Editing a minibinder against RecX

The target is the regulatory protein RecX from Sporomusaceae, or possibly one domain of it. Its binding site combines a largely nonpolar helical face, an adjoining loop, and a second patch built around an arginine and a tyrosine.

Target sequence: MTSNSSTALHDAVKLLAGRSLSEKELLTKLRQKGWEEQEVSAALDKLRLRGYINDEALCRQLFTAYINSSKHGLKYILAKLKNRGLDISLIQNEIVDYDYQSEYERALIMAQRKFARQTEVAQDKIARFLLTKGFTNSTVVKVINEITGQV

Starting binder, 64 residues: MSYEEQIKKLVVELFSKYPDDEALAKAIKLFFANINSPNFKFLEKAILDKLKAIKKELEAKDKQ

Two binder helices and nearby loops cover the target's Leu9 to Ser20 region, Arg50 to Tyr52, and Gln61. All structures and effects on binding here are computed estimates, and none has been measured. Each step edits the template, meaning the best design so far, and is compared with it.

1. What does p.Lys29Tyr do in the binder's second helix? Prediction: The modelled interface deteriorates sharply. Lys29 lies against the target's Gly51 and Tyr52, whereas the variant has no reliable placement. A rigid ring may be harder to accommodate than a flexible lysine in this template, though the contacts do not establish a cause.

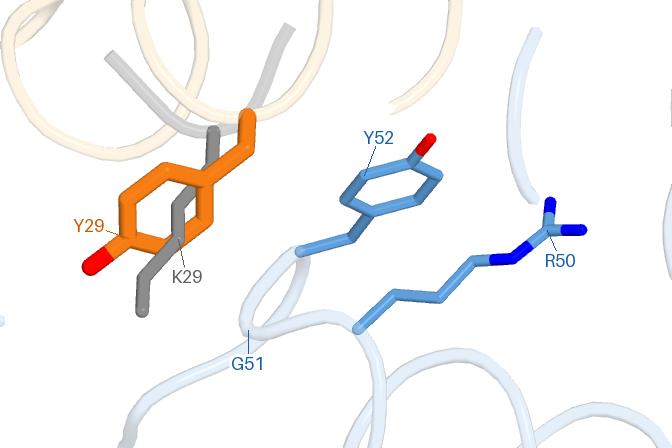
The p.Lys29Tyr edit beside target Arg50, Gly51 and Tyr52, with the old side chain gray, the new one orange and target residues blue. The close-ups each come from a single predicted structure, whose polar contacts are dashed; the text counts only contacts that most of the models share.

2. How do p.Phe15Tyr and p.Phe32Tyr fare together? Prediction: They greatly impair binding, leaving the docking uncertain. Phe15, in the first helix, rests on target Leu9, His10 and Val13; Phe32, in the second, meets Leu16, Ala17 and Tyr52. Either added hydroxyl could be costly to bury.

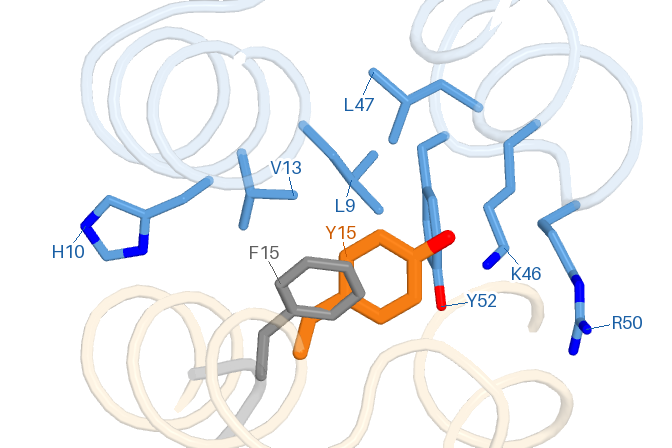
The p.Phe15Tyr edit near target Leu9, His10 and Val13.

3. What about p.Phe15Met with p.Ile28Leu? Prediction: Binding suffers badly. Neither Phe15's helical contacts nor Ile28's contact with target Tyr52 has a dependable counterpart in the variant. Both replacements are hydrophobic, so shape probably matters, but their effects cannot be separated.

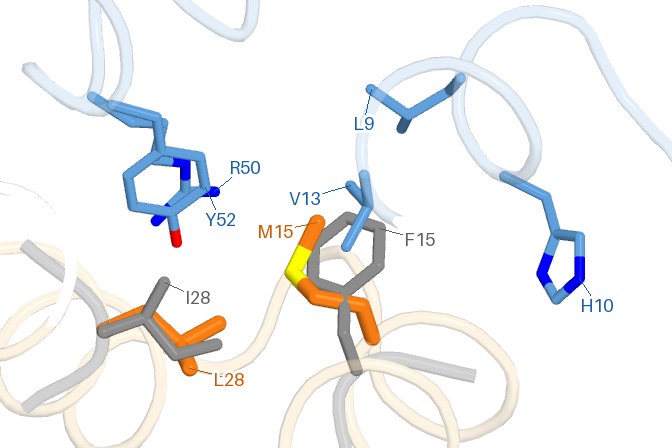
The p.Phe15Met and p.Ile28Leu edits with target Leu9, His10, Val13 and Tyr52.

4. What follows from pairing p.Val12Pro with p.Phe15Tyr? Prediction: The interface deteriorates severely, and no convincing complex forms. Val12 ordinarily touches target Lys14. Proline lacks the backbone NH a helix needs and could distort this one, although Tyr15 may also be responsible.

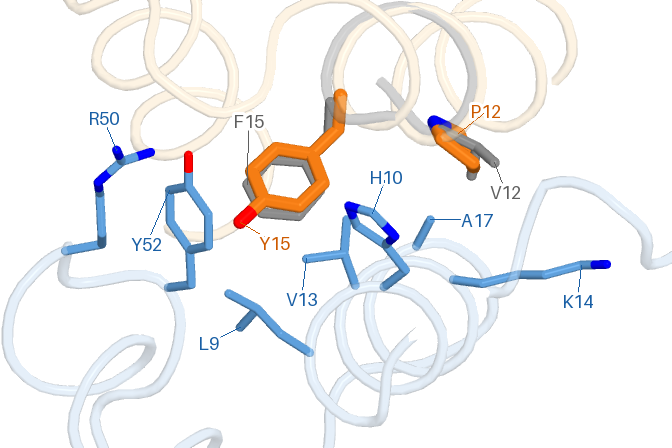
The p.Val12Pro and p.Phe15Tyr edits with target Leu9, His10, Val13 and Lys14.

5. How does p.Phe15Trp fare alone? Prediction: It strongly impairs binding. Phenylalanine fits against target Leu9, His10 and Val13, but with tryptophan the binder's position is unresolved. The double ring is plausibly too large for this spot.

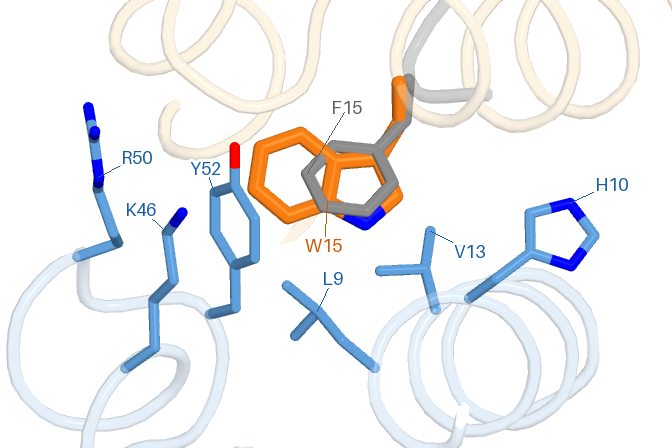
The p.Phe15Trp edit near target Leu9, His10 and Val13.

6. And p.Phe32Tyr alone? Prediction: The modelled interface is far poorer, with no trustworthy binding arrangement. Phe32's neighbours, target Leu16, Ala17 and Tyr52, form a mostly nonpolar surface that may offer a hydroxyl neither room nor a partner. This edit alone could account for step 2.

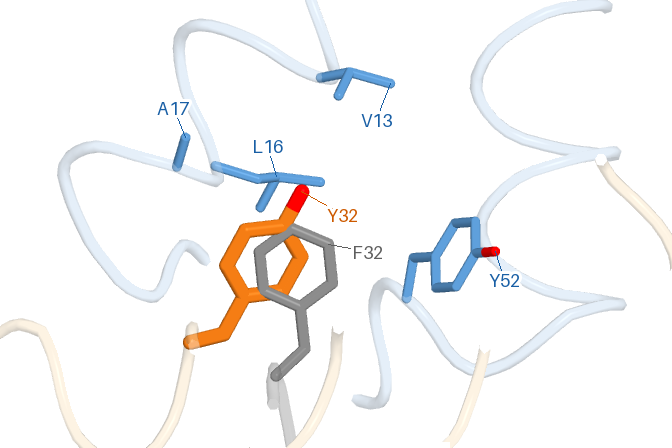
The p.Phe32Tyr edit among target Val13, Leu16, Ala17 and Tyr52.

7. What does p.Ala25Ile do in the second helix? Prediction: It improves binding. Alanine only grazes target Tyr52, while isoleucine reaches Arg50. The longer side chain probably adds packing against the hydrocarbon portion of the arginine. Ile25 enters the template.

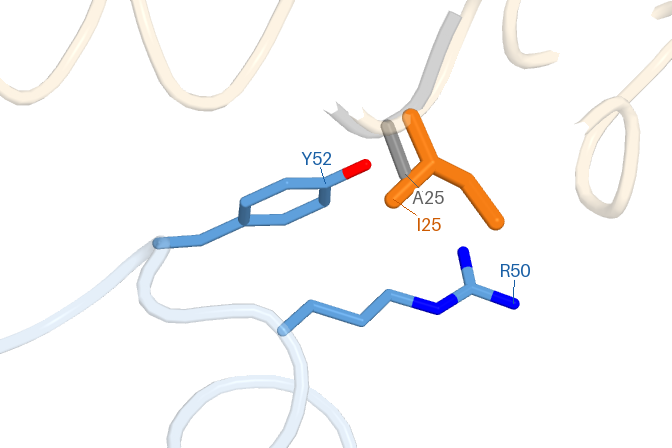
The p.Ala25Ile edit beside target Arg50 and Tyr52.

8. What is the effect of p.Ile28Ala, one turn along? Prediction: The interface deteriorates greatly. Ile28 presses against target Tyr52, and the alanine variant finds no credible docking. Cutting the side chain back to a methyl group likely leaves a gap beside the ring.

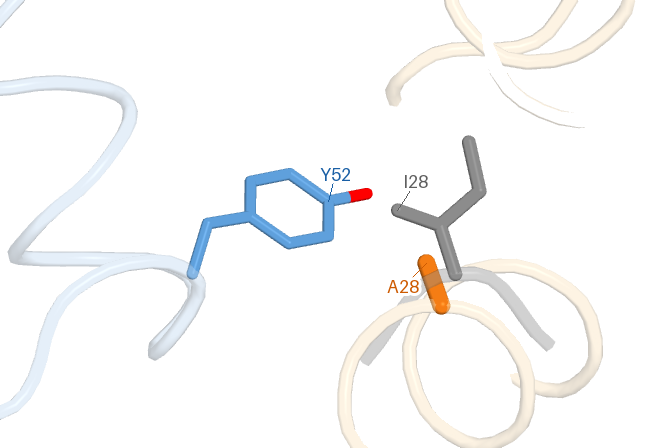
The p.Ile28Ala edit beside target Tyr52.

9. How does p.Phe32Asn fare? Prediction: Binding is heavily impaired, and the complex becomes ill defined. A small polar amide presumably cannot replace the broad nonpolar contact that Phe32 makes with target Leu16, Ala17 and Tyr52.

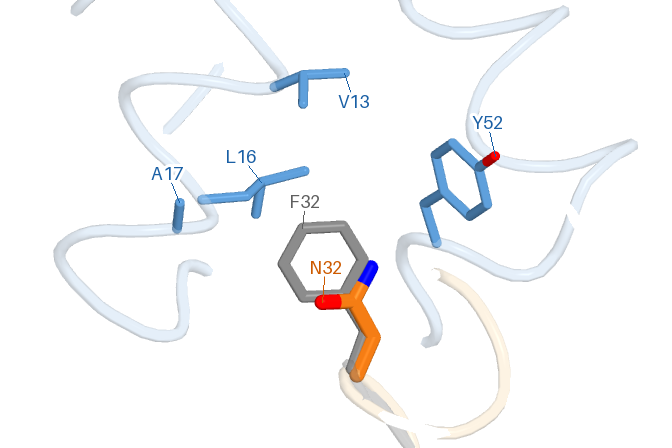
The p.Phe32Asn edit, overlaid on the template's pose, near target Leu16, Ala17 and Tyr52.

10. What happens with p.Asp20Arg and p.Phe32Ile? Prediction: The interface deteriorates drastically, with no firm placement. Asp20, in the loop between the first two helices, forms a salt bridge with target Arg50, which another arginine could repel. Isoleucine keeps position 32 hydrophobic but removes its flat ring. Either change might be decisive.

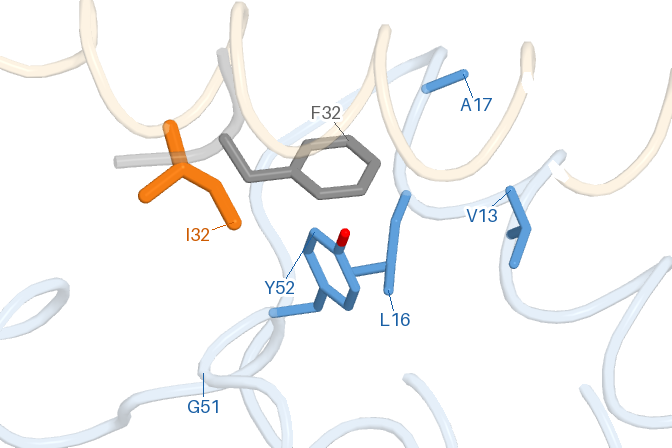
The p.Phe32Ile edit near target Leu16, Ala17 and Tyr52.

11. What does p.Ser16Gly do in the first helix? Prediction: The modelled interface improves. Serine brushes target His10, and glycine makes similarly faint contact with His10 and Ser3. These contacts do not explain the gain, particularly as glycine usually destabilizes helices. Gly16 joins Ile25 in the template.

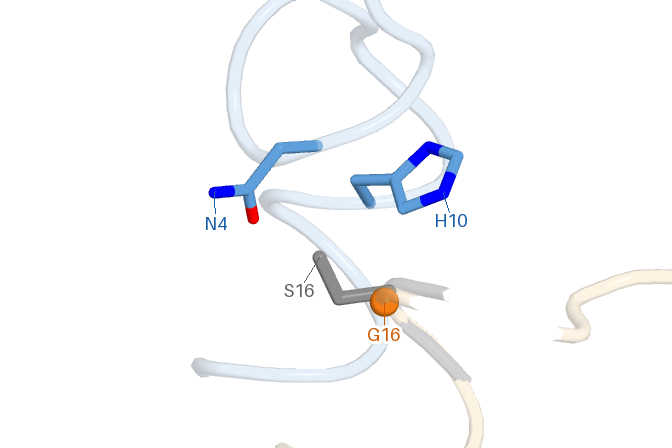
The p.Ser16Gly edit near target Asn4 and His10.

12. What comes of p.Pro19Asp with p.Phe32Glu? Prediction: Together they severely impair binding, and the binder has no clear position. In the template, the backbone of loop residue Pro19 hydrogen-bonds to target Arg50. Aspartate could loosen that loop, while glutamate puts a charge against Phe32's nonpolar partners. Neither edit is isolated here.

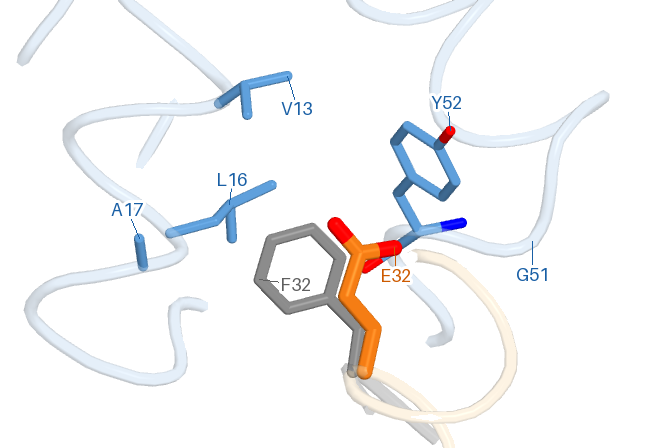
The p.Phe32Glu edit, overlaid on the template's pose, near target Leu16, Ala17 and Tyr52.

13. What is the effect of p.Lys8Arg in the first helix? Prediction: Binding is essentially unchanged. Arginine keeps lysine's contact with target Ala17 and adds hydrogen bonds to the backbone of Ala17 and Gly18. These may merely replace bonds to water. The template keeps Lys8.

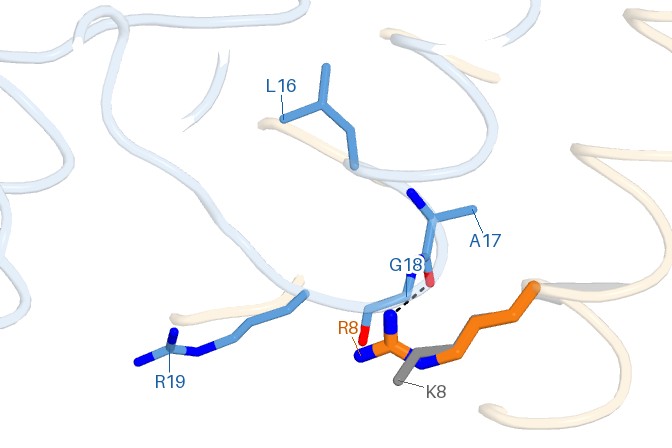
The p.Lys8Arg edit near target Ala17 and Gly18.

14. How does p.Ile25Val compare? Prediction: The interface holds about level. In the current template Ile25 contacts both target Arg50 and Tyr52, and so does valine, suggesting that the extra carbon is dispensable. Ile25 stays.

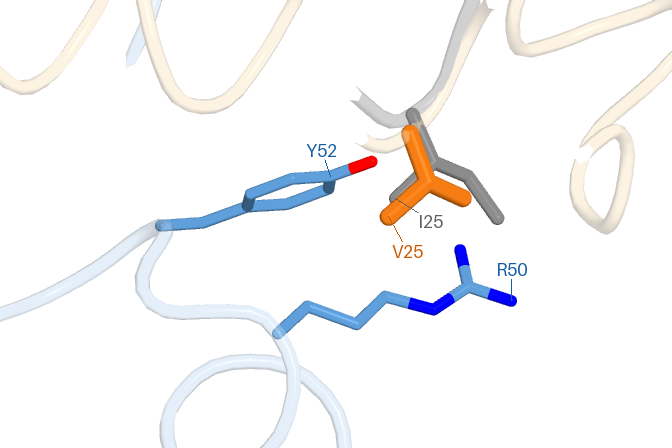
The p.Ile25Val edit beside target Arg50 and Tyr52.

15. What do p.Phe15His and p.Lys29Tyr do together? Prediction: They improve binding. His15 preserves the contacts with target Leu9, His10 and Val13 and adds a hydrogen bond to His10, so a compact polar ring appears to suit the spot. Tyr29 lies against Gly51 and Tyr52, as lysine does. Its heavy cost in step 1 comes in a binder lacking His15, Gly16 and Ile25, so context evidently matters. Neither edit can take sole credit, and both enter the template.

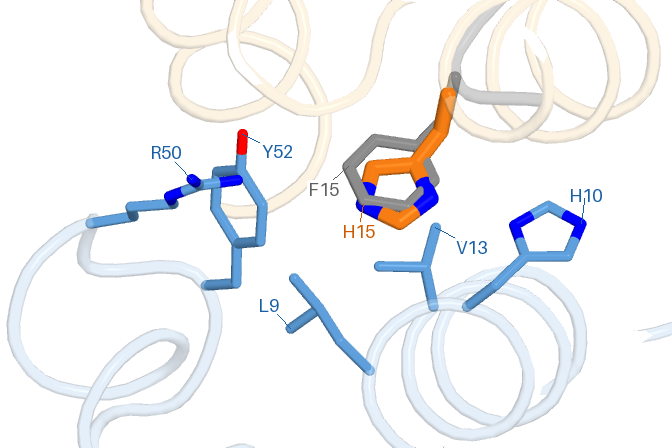
The p.Phe15His edit near target Leu9, His10 and Val13.

16. What does p.Ile25Asp do? Prediction: Binding stays much the same. Ile25 contacts target Arg50 and now hydrogen-bonds to Tyr52 through its backbone; aspartate keeps the Arg50 contact and also bonds to Tyr52. Elsewhere, binder Asn36 loses its hydrogen bond to target Gln61. Position 25 seems to accept polar as well as nonpolar groups, and the template retains isoleucine.

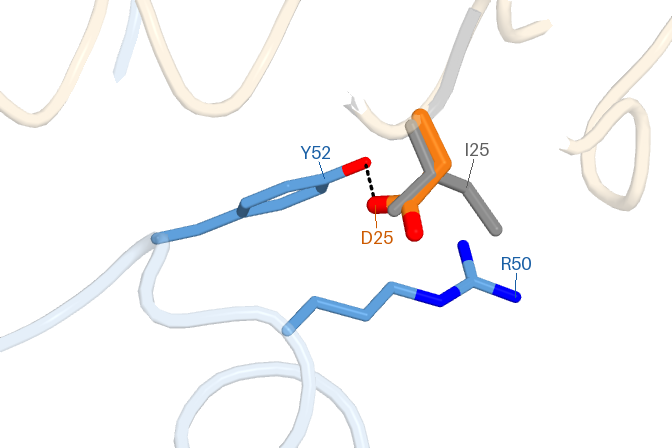
The p.Ile25Asp edit beside target Arg50 and Tyr52.

17. What about p.Ile35Val, in the loop after the second helix? Prediction: There is no appreciable change. Both side chains only skim target Ser20, so shortening this one probably costs little. The edit is not carried forward.

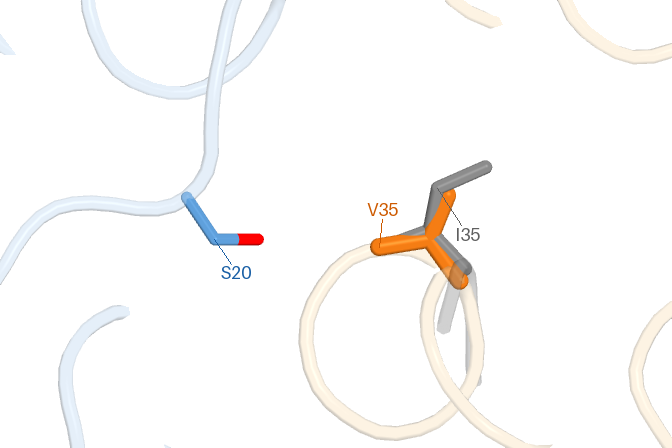
The p.Ile35Val edit near target Ser20.

18. How does p.Pro19Leu fare? Prediction: It impairs binding. The backbone hydrogen bond to target Arg50 survives, so that contact does not explain the decline. Proline's ring may hold the loop in a shape that leucine supports less well. Pro19 remains.

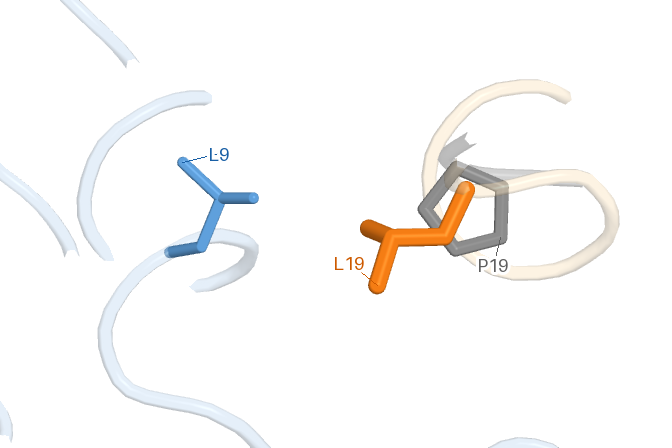
The p.Pro19Leu edit with target Leu9.

The best design is the template from step 15, carrying p.Phe15His, p.Ser16Gly, p.Ala25Ile and p.Lys29Tyr. Its interface is modelled with confidence, and it is predicted to bind far better than the starting design.

Final binder: MSYEEQIKKLVVELHGKYPDDEALIKAIYLFFANINSPNFKFLEKAILDKLKAIKKELEAKDKQ

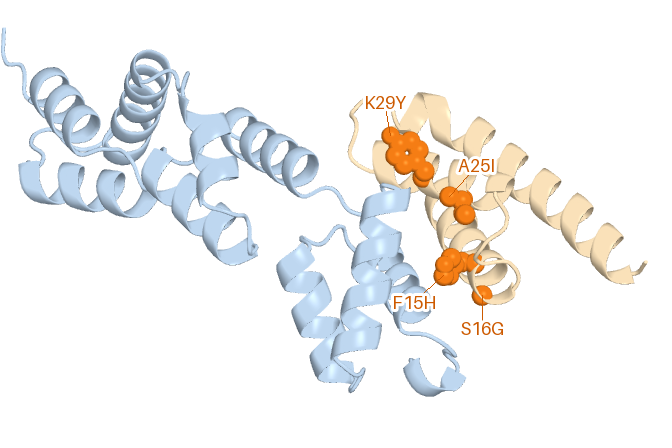
The whole final complex, with the target pale blue, the binder pale orange and side chains that differ from the start shown as orange spheres.

What does this target want from a binder? The predictions favor a nonpolar core, with binder Phe32 against target Leu16, Ala17 and Tyr52, and binder Ile28 against Tyr52. Facing target Leu9, His10 and Val13, they favor a compact ring at position 15: phenylalanine, or histidine as tested alongside Tyr29. That tyrosine covers target Gly51 and Tyr52 but is favored only in the later combination.

Around target Arg50, the preferred design keeps Pro19, the Asp20 salt bridge and a residue larger than alanine at position 25, where isoleucine, valine and aspartate perform similarly. Gly16 is favored for unclear reasons. Binder Val12 rests on target Lys14 and binder Asn36 bonds to target Ser20 and Gln61, though neither is tested alone. Positions 8 and 35 tolerate conservative swaps.

The predictions argue against tryptophan at position 15, leucine at 19, alanine at 28 and any of the tested replacements for Phe32. Proline at 12, tyrosine or methionine at 15, aspartate at 19, arginine at 20 and leucine at 28 also call for caution, though each appears only in a pair of edits that is predicted to impair binding.